Interviewer: We start with a nanobody and its target, a dinitrogenase iron-molybdenum cofactor biosynthesis protein from Thermoprotei.

Target: MAMIIAIPTEVVGGSLQLSLHFGRAQYFTFVEVSDNNYRVLETVENPHKTHGRGEHGTLIELLKSRRVNAVVVGGIGPRALQDLIEVGIKVYYVPEGLSLELNDVVKALINDELEEVSEHYSIYRHHECEHHRH

Starting nanobody: QVQLQESGGGLVQAGGSLRLSCAASGTISNFFLVGWYRQAPGKERELVAGIFSGGITYYADSVKSRFTISRDNAKNTVYLQMNSLKPEDTAVYYCAAIGLNNLSEVYWGQGTQVTVSS

This is the structural model for those sequences.
Amino acid sequence: MAMIIAIPTEVVGGSLQLSLHFGRAQYFTFVEVSDNNYRVLETVENPHKTHGRGEHGTLIELLKSRRVNAVVVGGIGPRALQDLIEVGIKVYYVPEGLSLELNDVVKALINDELEEVSEHYSIYRHHECEHHRH
Amino acid sequence: QVQLQESGGGLVQAGGSLRLSCAASGTISNFFLVGWYRQAPGKERELVAGIFSGGITYYADSVKSRFTISRDNAKNTVYLQMNSLKPEDTAVYYCAAIGLNNLSEVYWGQGTQVTVSS
């Protein structure tokens, strides 16, 4: 069955990459995945960047309006993670060392190479190891 | 296959303007991103400006407010209006398109030289 994925994205070095900052990403890219294929549906500006009020609520509403089943993140704060789980949106994590290029991230999800994040998950930064959440 | 043809490059004095055009043999709205890259001697190719299929535009910081990307779906053409040109904008400019179903599928034009003299 088709699954709709939201991916926080930014342009880096001439390519579209996973943004490591879920809540402050430049864009969100929506991808439909079915079988071993995908199709990009749209890319939109992150409403957090242009709307100062109800920031997490506005993003959650965007994801729900697009019928998003899952998001892929390189990092996510505990409140955002909880909000996604509470509305039934799965969260997948791209571990350090994997490519951040959008095509590679989508392929990794399709190939079951990404782990689903639990509510008690600790988030690490790519260049430093931090064992605490904020 | 999709073919892209650039035009509009040339020599211009600093502070001048140029308009690049990219005509596509396929429908532009069938692509995830259609945009302009540039490559200066000794540097890597960089994305300068792009239009996502939904109409959202991107600009590199070095060209913001000076460059404007647009498209004409009826003519199947993407434009790059380059104003207030600087010598640092000297490069070969390439039109590129990225497919919706395979983001590694990139179609390139042949490139057009832009030279900005001081």

How does it sit?

Designer: Every structure and outcome here is a computed prediction, with no assay behind it. Numbering runs sequentially along each chain, with no antibody scheme.

The binder lies mostly against the target's strands. In CDR1, F32 rests on target L16 and V40. In CDR2, F52 covers target L16, Y27 and T43, and Y58 meets target V11. In CDR3, L100 and L103 hydrogen-bond to target V40 and Y38. Framework residues Y37 and L47 touch target loop residue G14.

Interviewer: Each step swaps binder residues in the baseline, the best design so far. Take N to E at position 101 in CDR3, where asparagine grazes target Y38 and R39. Does that do anything to binding?

Designer: Yes, it's predicted to weaken it, so the baseline stays. No reliable pose emerges. Glutamate might seem a natural partner for target R39, but a nearby opposite charge doesn't guarantee a salt bridge.

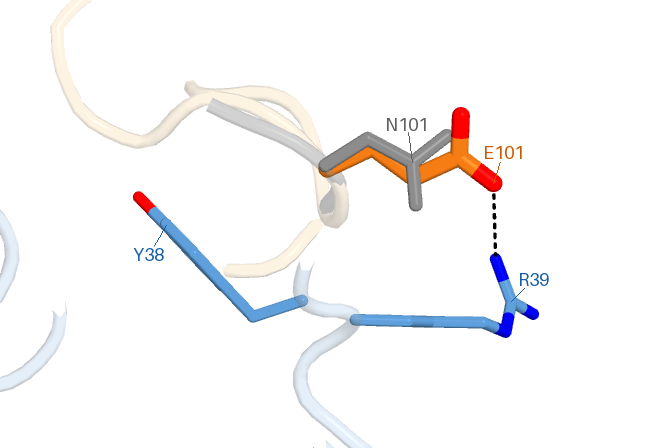
N to E at position 101 beside target Y38 and R39, with the old side chain gray, the new one orange and target residues blue. These views use one predicted model apiece and draw its polar contacts as dashes; the text counts only contacts that most of the models share.

Interviewer: Now L to A at position 100 with S to D at position 104, both in CDR3. The leucine lies against target V40 and bonds with it backbone to backbone, while the serine brushes target N103. Does affinity go up or down?

Designer: Far up, in the prediction, and this becomes the baseline. A100 keeps the backbone bond, and D104 hydrogen-bonds to target N103 and forms a salt bridge with target K107. Binder F32 reaches target L102 and binder S53 gains a backbone bond with target T43, though binder Y37 leaves target G14. The charge pair plausibly helps, but neither swap can take sole credit.

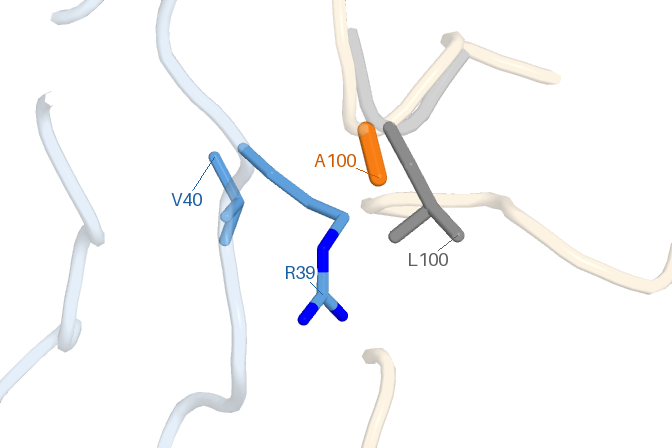
L to A at position 100, with target R39 and V40.

Interviewer: What's your verdict on Y to N at position 58, the CDR2 tyrosine against target V11: help, hindrance or neither?

Designer: A large predicted hindrance, so it's dropped. Asparagine still touches target V11, but binder S53 loses its bond with target T43. A small polar amide probably covers valine less well than a ring does.

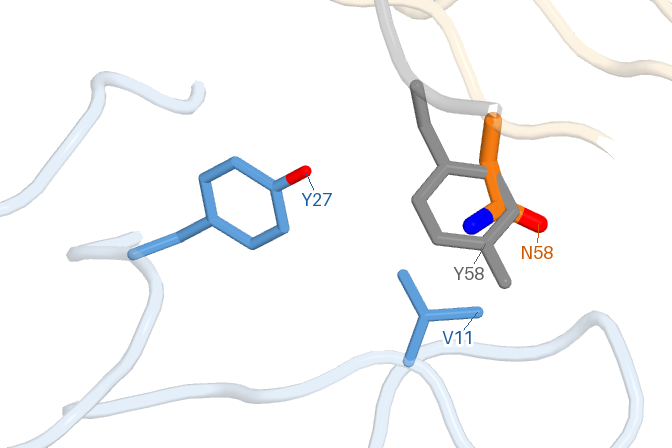
Y to N at position 58, with target V11 and Y27.

Interviewer: Rate F to N at position 52 as positive, negative or null. That CDR2 ring sits on target L16 and T43.

Designer: Strongly negative, most likely, and we keep phenylalanine. The variant has no dependable pose. I infer that this patch needs a broad nonpolar surface against it.

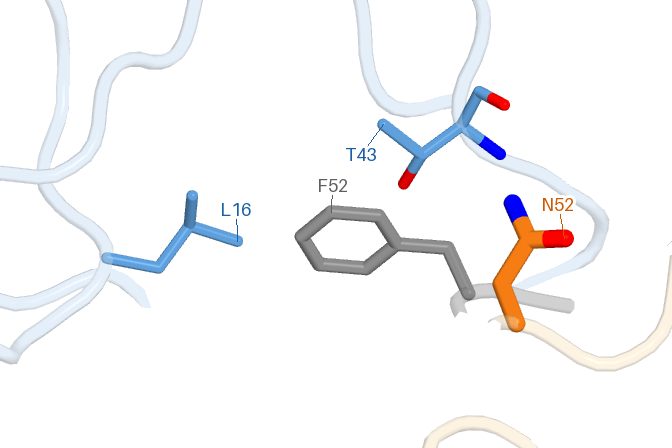
F to N at position 52, laid onto the earlier design's pose, with target L16 and T43.

Interviewer: Next door, binder S53 has that backbone bond with target T43. Does S to D at position 53 change binding at all?

Designer: Not really, it's predicted to be neutral, and serine stays. Aspartate loses the bond and only skims target L41. Meanwhile binder Y37 bonds to target G14 and binder F52 meets target Y27, which may compensate.

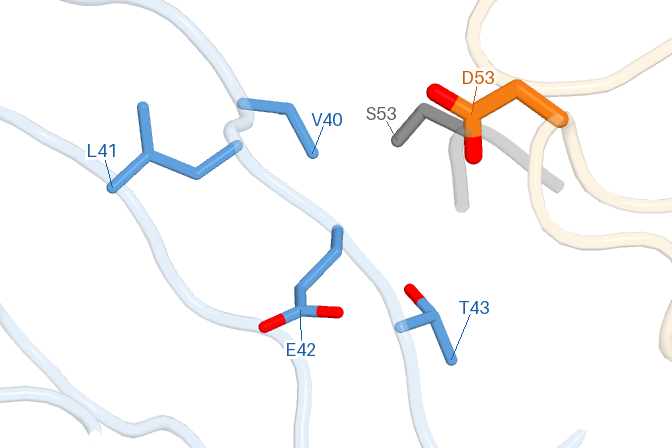
S to D at position 53, with target V40, L41, E42 and T43.

Interviewer: And S to N at position 53, replacing that same serine bonded to target T43? Up or down?

Designer: Neither direction, the prediction suggests, so the baseline holds. Asparagine bonds to the backbone of target V40 and L41 instead, and binder Y37 touches target G14. It looks like an even trade of polar contacts.

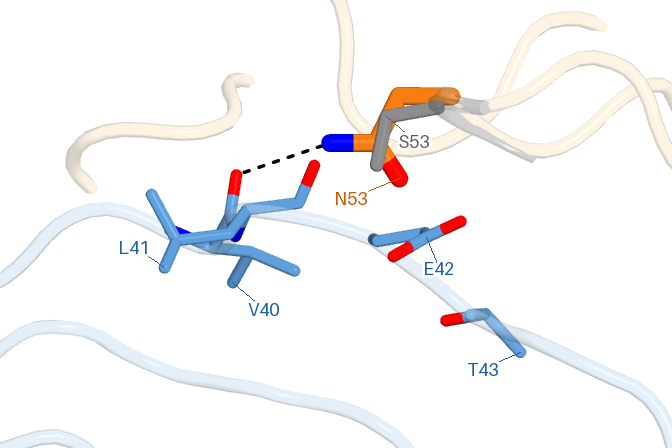
S to N at position 53, with target V40, L41, E42 and T43.

Interviewer: Could you give me a verdict on S to L at position 53, again from the serine bonded to target T43?

Designer: A predicted help, and it's our new baseline. Leucine keeps the backbone bond and nestles against target V40 and L41. Burying those nonpolar side chains probably offers something the two polar replacements don't.

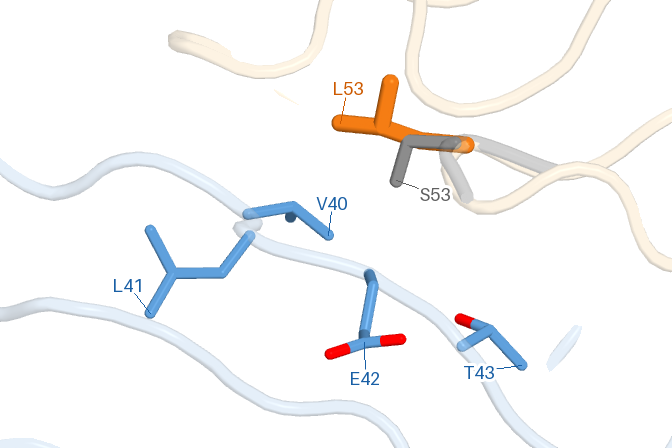
S to L at position 53, with target V40, L41, E42 and T43.

Interviewer: In CDR3, binder L103 contacts target Y38, V40, L102 and N103, with a backbone hydrogen bond to that tyrosine. How do you rate L to F at position 103?

Designer: Negative, most likely, so leucine stays. Phenylalanine keeps all those contacts and adds target V106, so contacts alone don't explain it. The rigid ring may fit less comfortably between strand and helix.

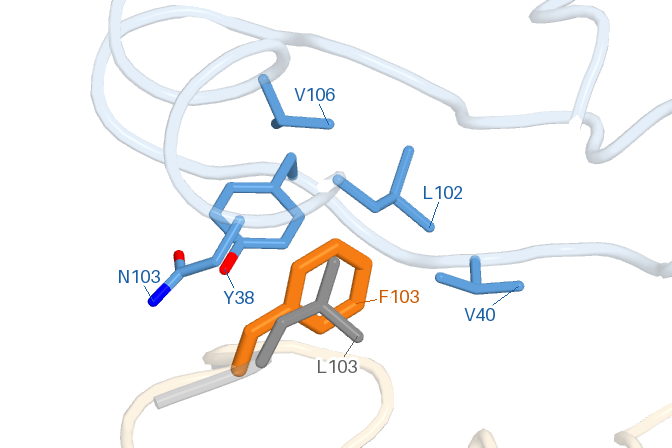
L to F at position 103, with target Y38, V40, L102, N103 and V106.

Interviewer: Take Y to F at position 58 with D to F at position 104. The tyrosine rests on target V11, and the aspartate pairs with target N103 and K107. Any effect on binding?

Designer: Yes, a large predicted weakening, and neither is kept. There's no trustworthy pose. Phenylalanine can't make the aspartate's salt bridge, which is a likely cost, but the tyrosine's lost hydroxyl could matter too.

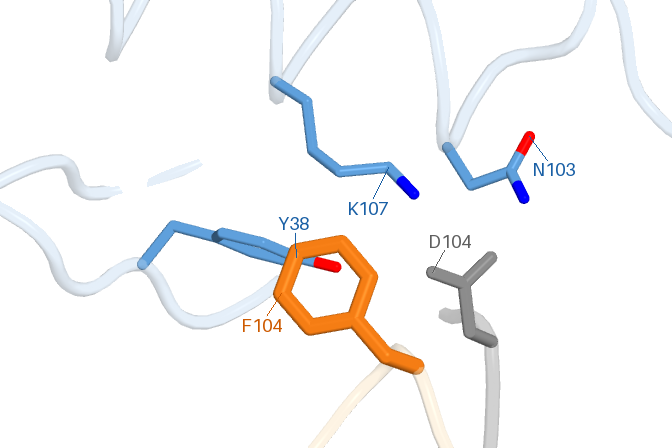
D to F at position 104, laid onto the earlier design's pose, with target Y38, N103 and K107.

Interviewer: I'd welcome your opinion on T to I at position 57 in CDR2, where threonine just brushes target Y27. Which way does affinity move?

Designer: Up, as modelled, and this becomes the baseline. Isoleucine makes little contact itself, so the effect seems indirect. Binder R45 and L47 gain backbone bonds with target G14 and G13 respectively, and binder E46 settles on that G13. Binder L47 comes off target G14, and binder I56 off target T43. A shift in seating may let the framework grip that loop.

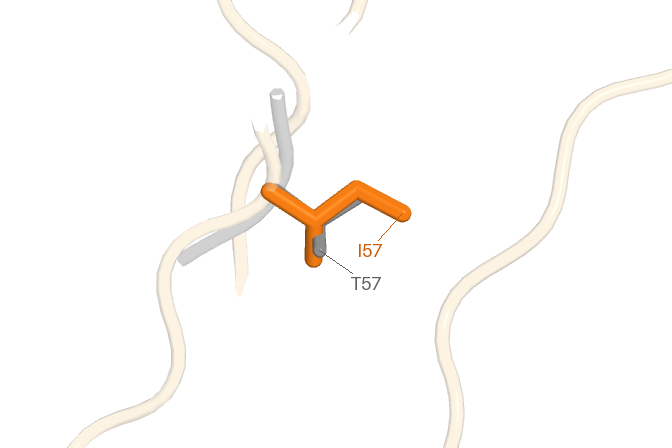
T to I at position 57, with no target residue close enough to be drawn.

Interviewer: Then F to H at position 32 in CDR1, with I to L at position 57. The ring spans target L16, V40 and L102, and the isoleucine grazes target Y27. Help or hindrance?

Designer: A hindrance, by the prediction, so both are dropped. Histidine keeps only target V40, and binder L57 still grazes target Y27. The framework's new grip on the loop gives way to older contacts with target G14. A more polar ring may suit the greasy patch poorly, though either swap could contribute.

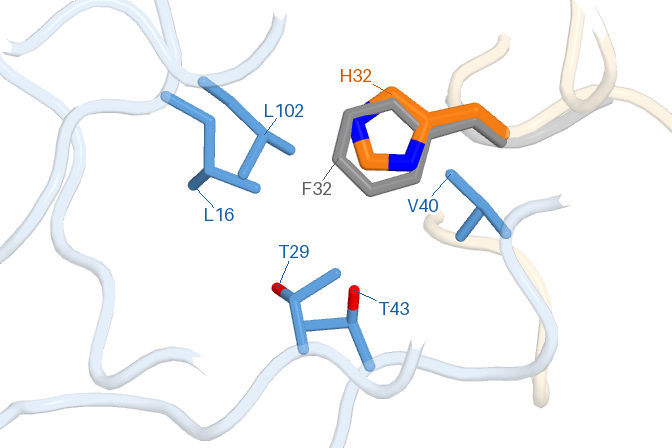
F to H at position 32, with target L16, T29, V40, T43 and L102.

Interviewer: Rate I to L at position 57 with L to A at position 103. The isoleucine is at the edge of target Y27, and the leucine sits among target Y38, L102 and N103.

Designer: Strongly negative, most likely, and the baseline stands. No convincing pose comes out. Alanine would leave much of the leucine's space empty, but I can't separate that from the other swap.

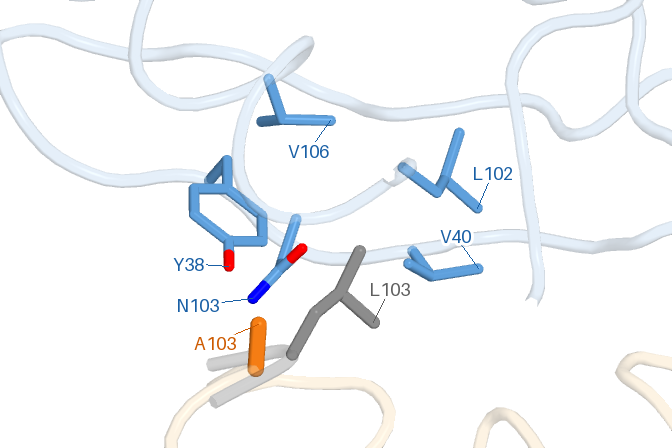
L to A at position 103, laid onto the earlier design's pose, with target Y38, V40, L102, N103 and V106.

Interviewer: Binder L33 in CDR1 makes only glancing contact with target L16. Does L to Y at position 33 do anything?

Designer: Yes, it's expected to weaken binding greatly, so we leave it out. Tyrosine only skims target G14. Binder L47 and Y58 move onto that glycine, while binder Y37, R45 and E46 lose loop contacts. The extra bulk may unseat the framework.

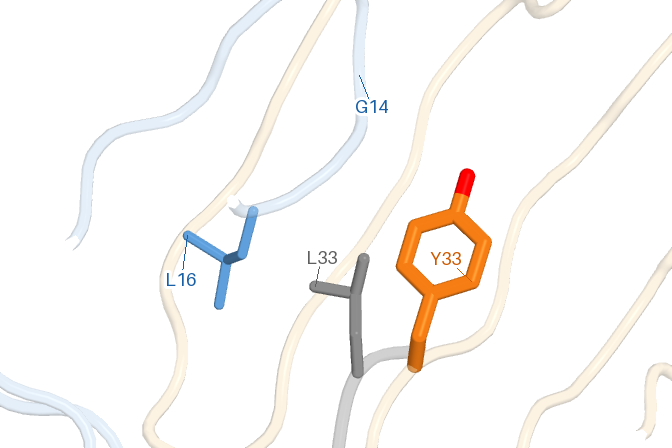
L to Y at position 33, with target G14 and L16.

Interviewer: What about F to I at position 32, replacing the ring on target L16, V40 and L102? Up or down?

Designer: Far down, in the prediction, and phenylalanine stays. Isoleucine keeps target L16 and V40 but misses L102, and binder R45 and E46 again let go of the loop. Being nonpolar seems insufficient here, and the ring's reach and flat shape probably matter.

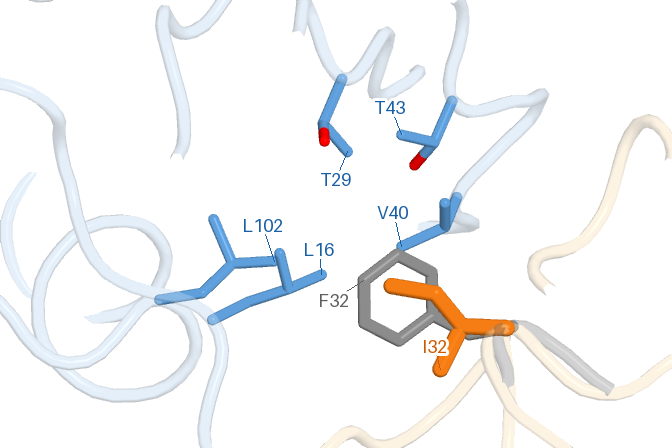
F to I at position 32, with target L16, T29, V40, T43 and L102.

Interviewer: Your verdict on G to A at position 54, a CDR2 glycine just within reach of target E42?

Designer: A large predicted hindrance, so glycine stays. Alanine hardly touches target E42 either, yet binder F52 loses target Y27, binder L53 loses target V40, and binder R45 loses its loop bond. Glycine may allow a backbone turn that positions its neighbours.

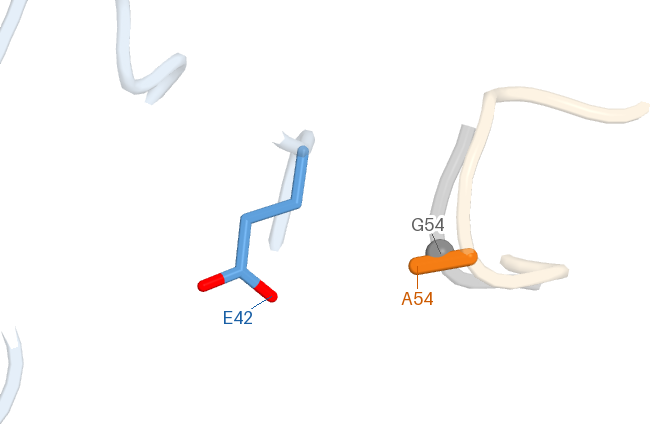
G to A at position 54, with target E42.

Interviewer: How would you rate N to Y at position 102, where the CDR3 asparagine lightly touches target Y38?

Designer: Strongly negative, most likely, and it isn't kept. The new ring makes little contact with target Y38. Binder N101 gains a bond to that residue's backbone, but binder R45 and E46 leave the loop and binder L47 leaves target V11. A reshaped CDR3 might tilt the binder, though the cause is unclear.

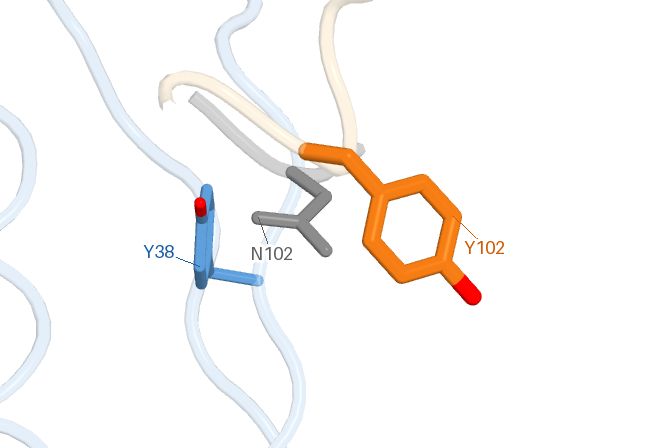
N to Y at position 102, with target Y38.

Interviewer: Consider F to H at position 32 with D to G at position 104. The ring covers target L16, V40 and L102, and the aspartate engages target N103 and K107. Does binding change?

Designer: Yes, it's predicted to weaken, so the baseline stays. Histidine again holds only target V40, glycine gives up both hydrogen bond and salt bridge, and binder R45 and E46 lose the loop. Either swap could be responsible.

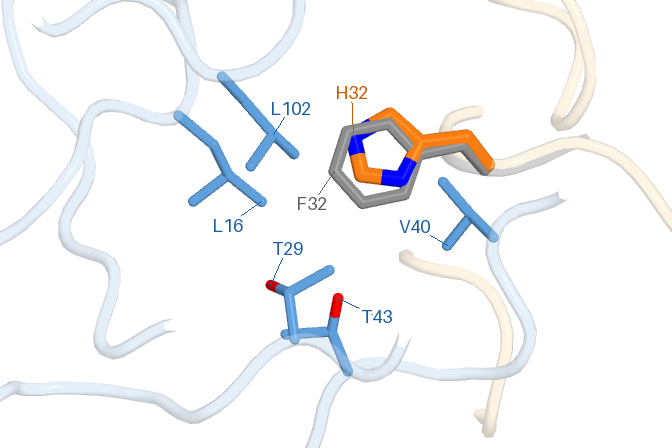
F to H at position 32, with target L16, T29, V40, T43 and L102.

Interviewer: Which design comes out best overall?

Designer: The one carrying L to A at position 100, S to D at position 104, S to L at position 53 and T to I at position 57. It has a confident modelled interface and is predicted to bind far better than the start.

Its sequence: QVQLQESGGGLVQAGGSLRLSCAASGTISNFFLVGWYRQAPGKERELVAGIFLGGIIYYADSVKSRFTISRDNAKNTVYLQMNSLKPEDTAVYYCAAIGANNLDEVYWGQGTQVTVSS

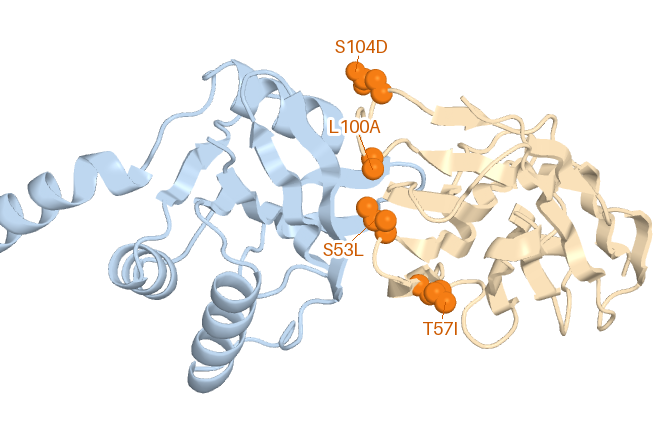
The whole final complex, with the target pale blue, the binder pale orange and the side chains that differ from the start as orange spheres.

Interviewer: So what does this target want from a binder?

Designer: The predictions favor nonpolar cover on its strands: phenylalanine at binder position 32 over target L16, V40 and L102, another at 52 over target L16, Y27 and T43, leucine at 53 on target V40 and L41, and tyrosine at 58 on target V11. Beside the target's helix, they favor leucine at 103 and aspartate at 104, facing target K107, though that aspartate only ever changes alongside another swap.

Backbone bonds matter in the model too: binder 53 with target T43, binder 100 with target V40, where alanine suffices, and binder 45 and 47 with the target's glycine loop, a grip that arrives with isoleucine at 57.

The predictions argue against replacing the aromatic rings with smaller or more polar side chains, adding a negative charge at 101, or adding bulk at 33, 54, 102 or 103. Even positions that scarcely touch the target seem able to decide how the whole binder sits.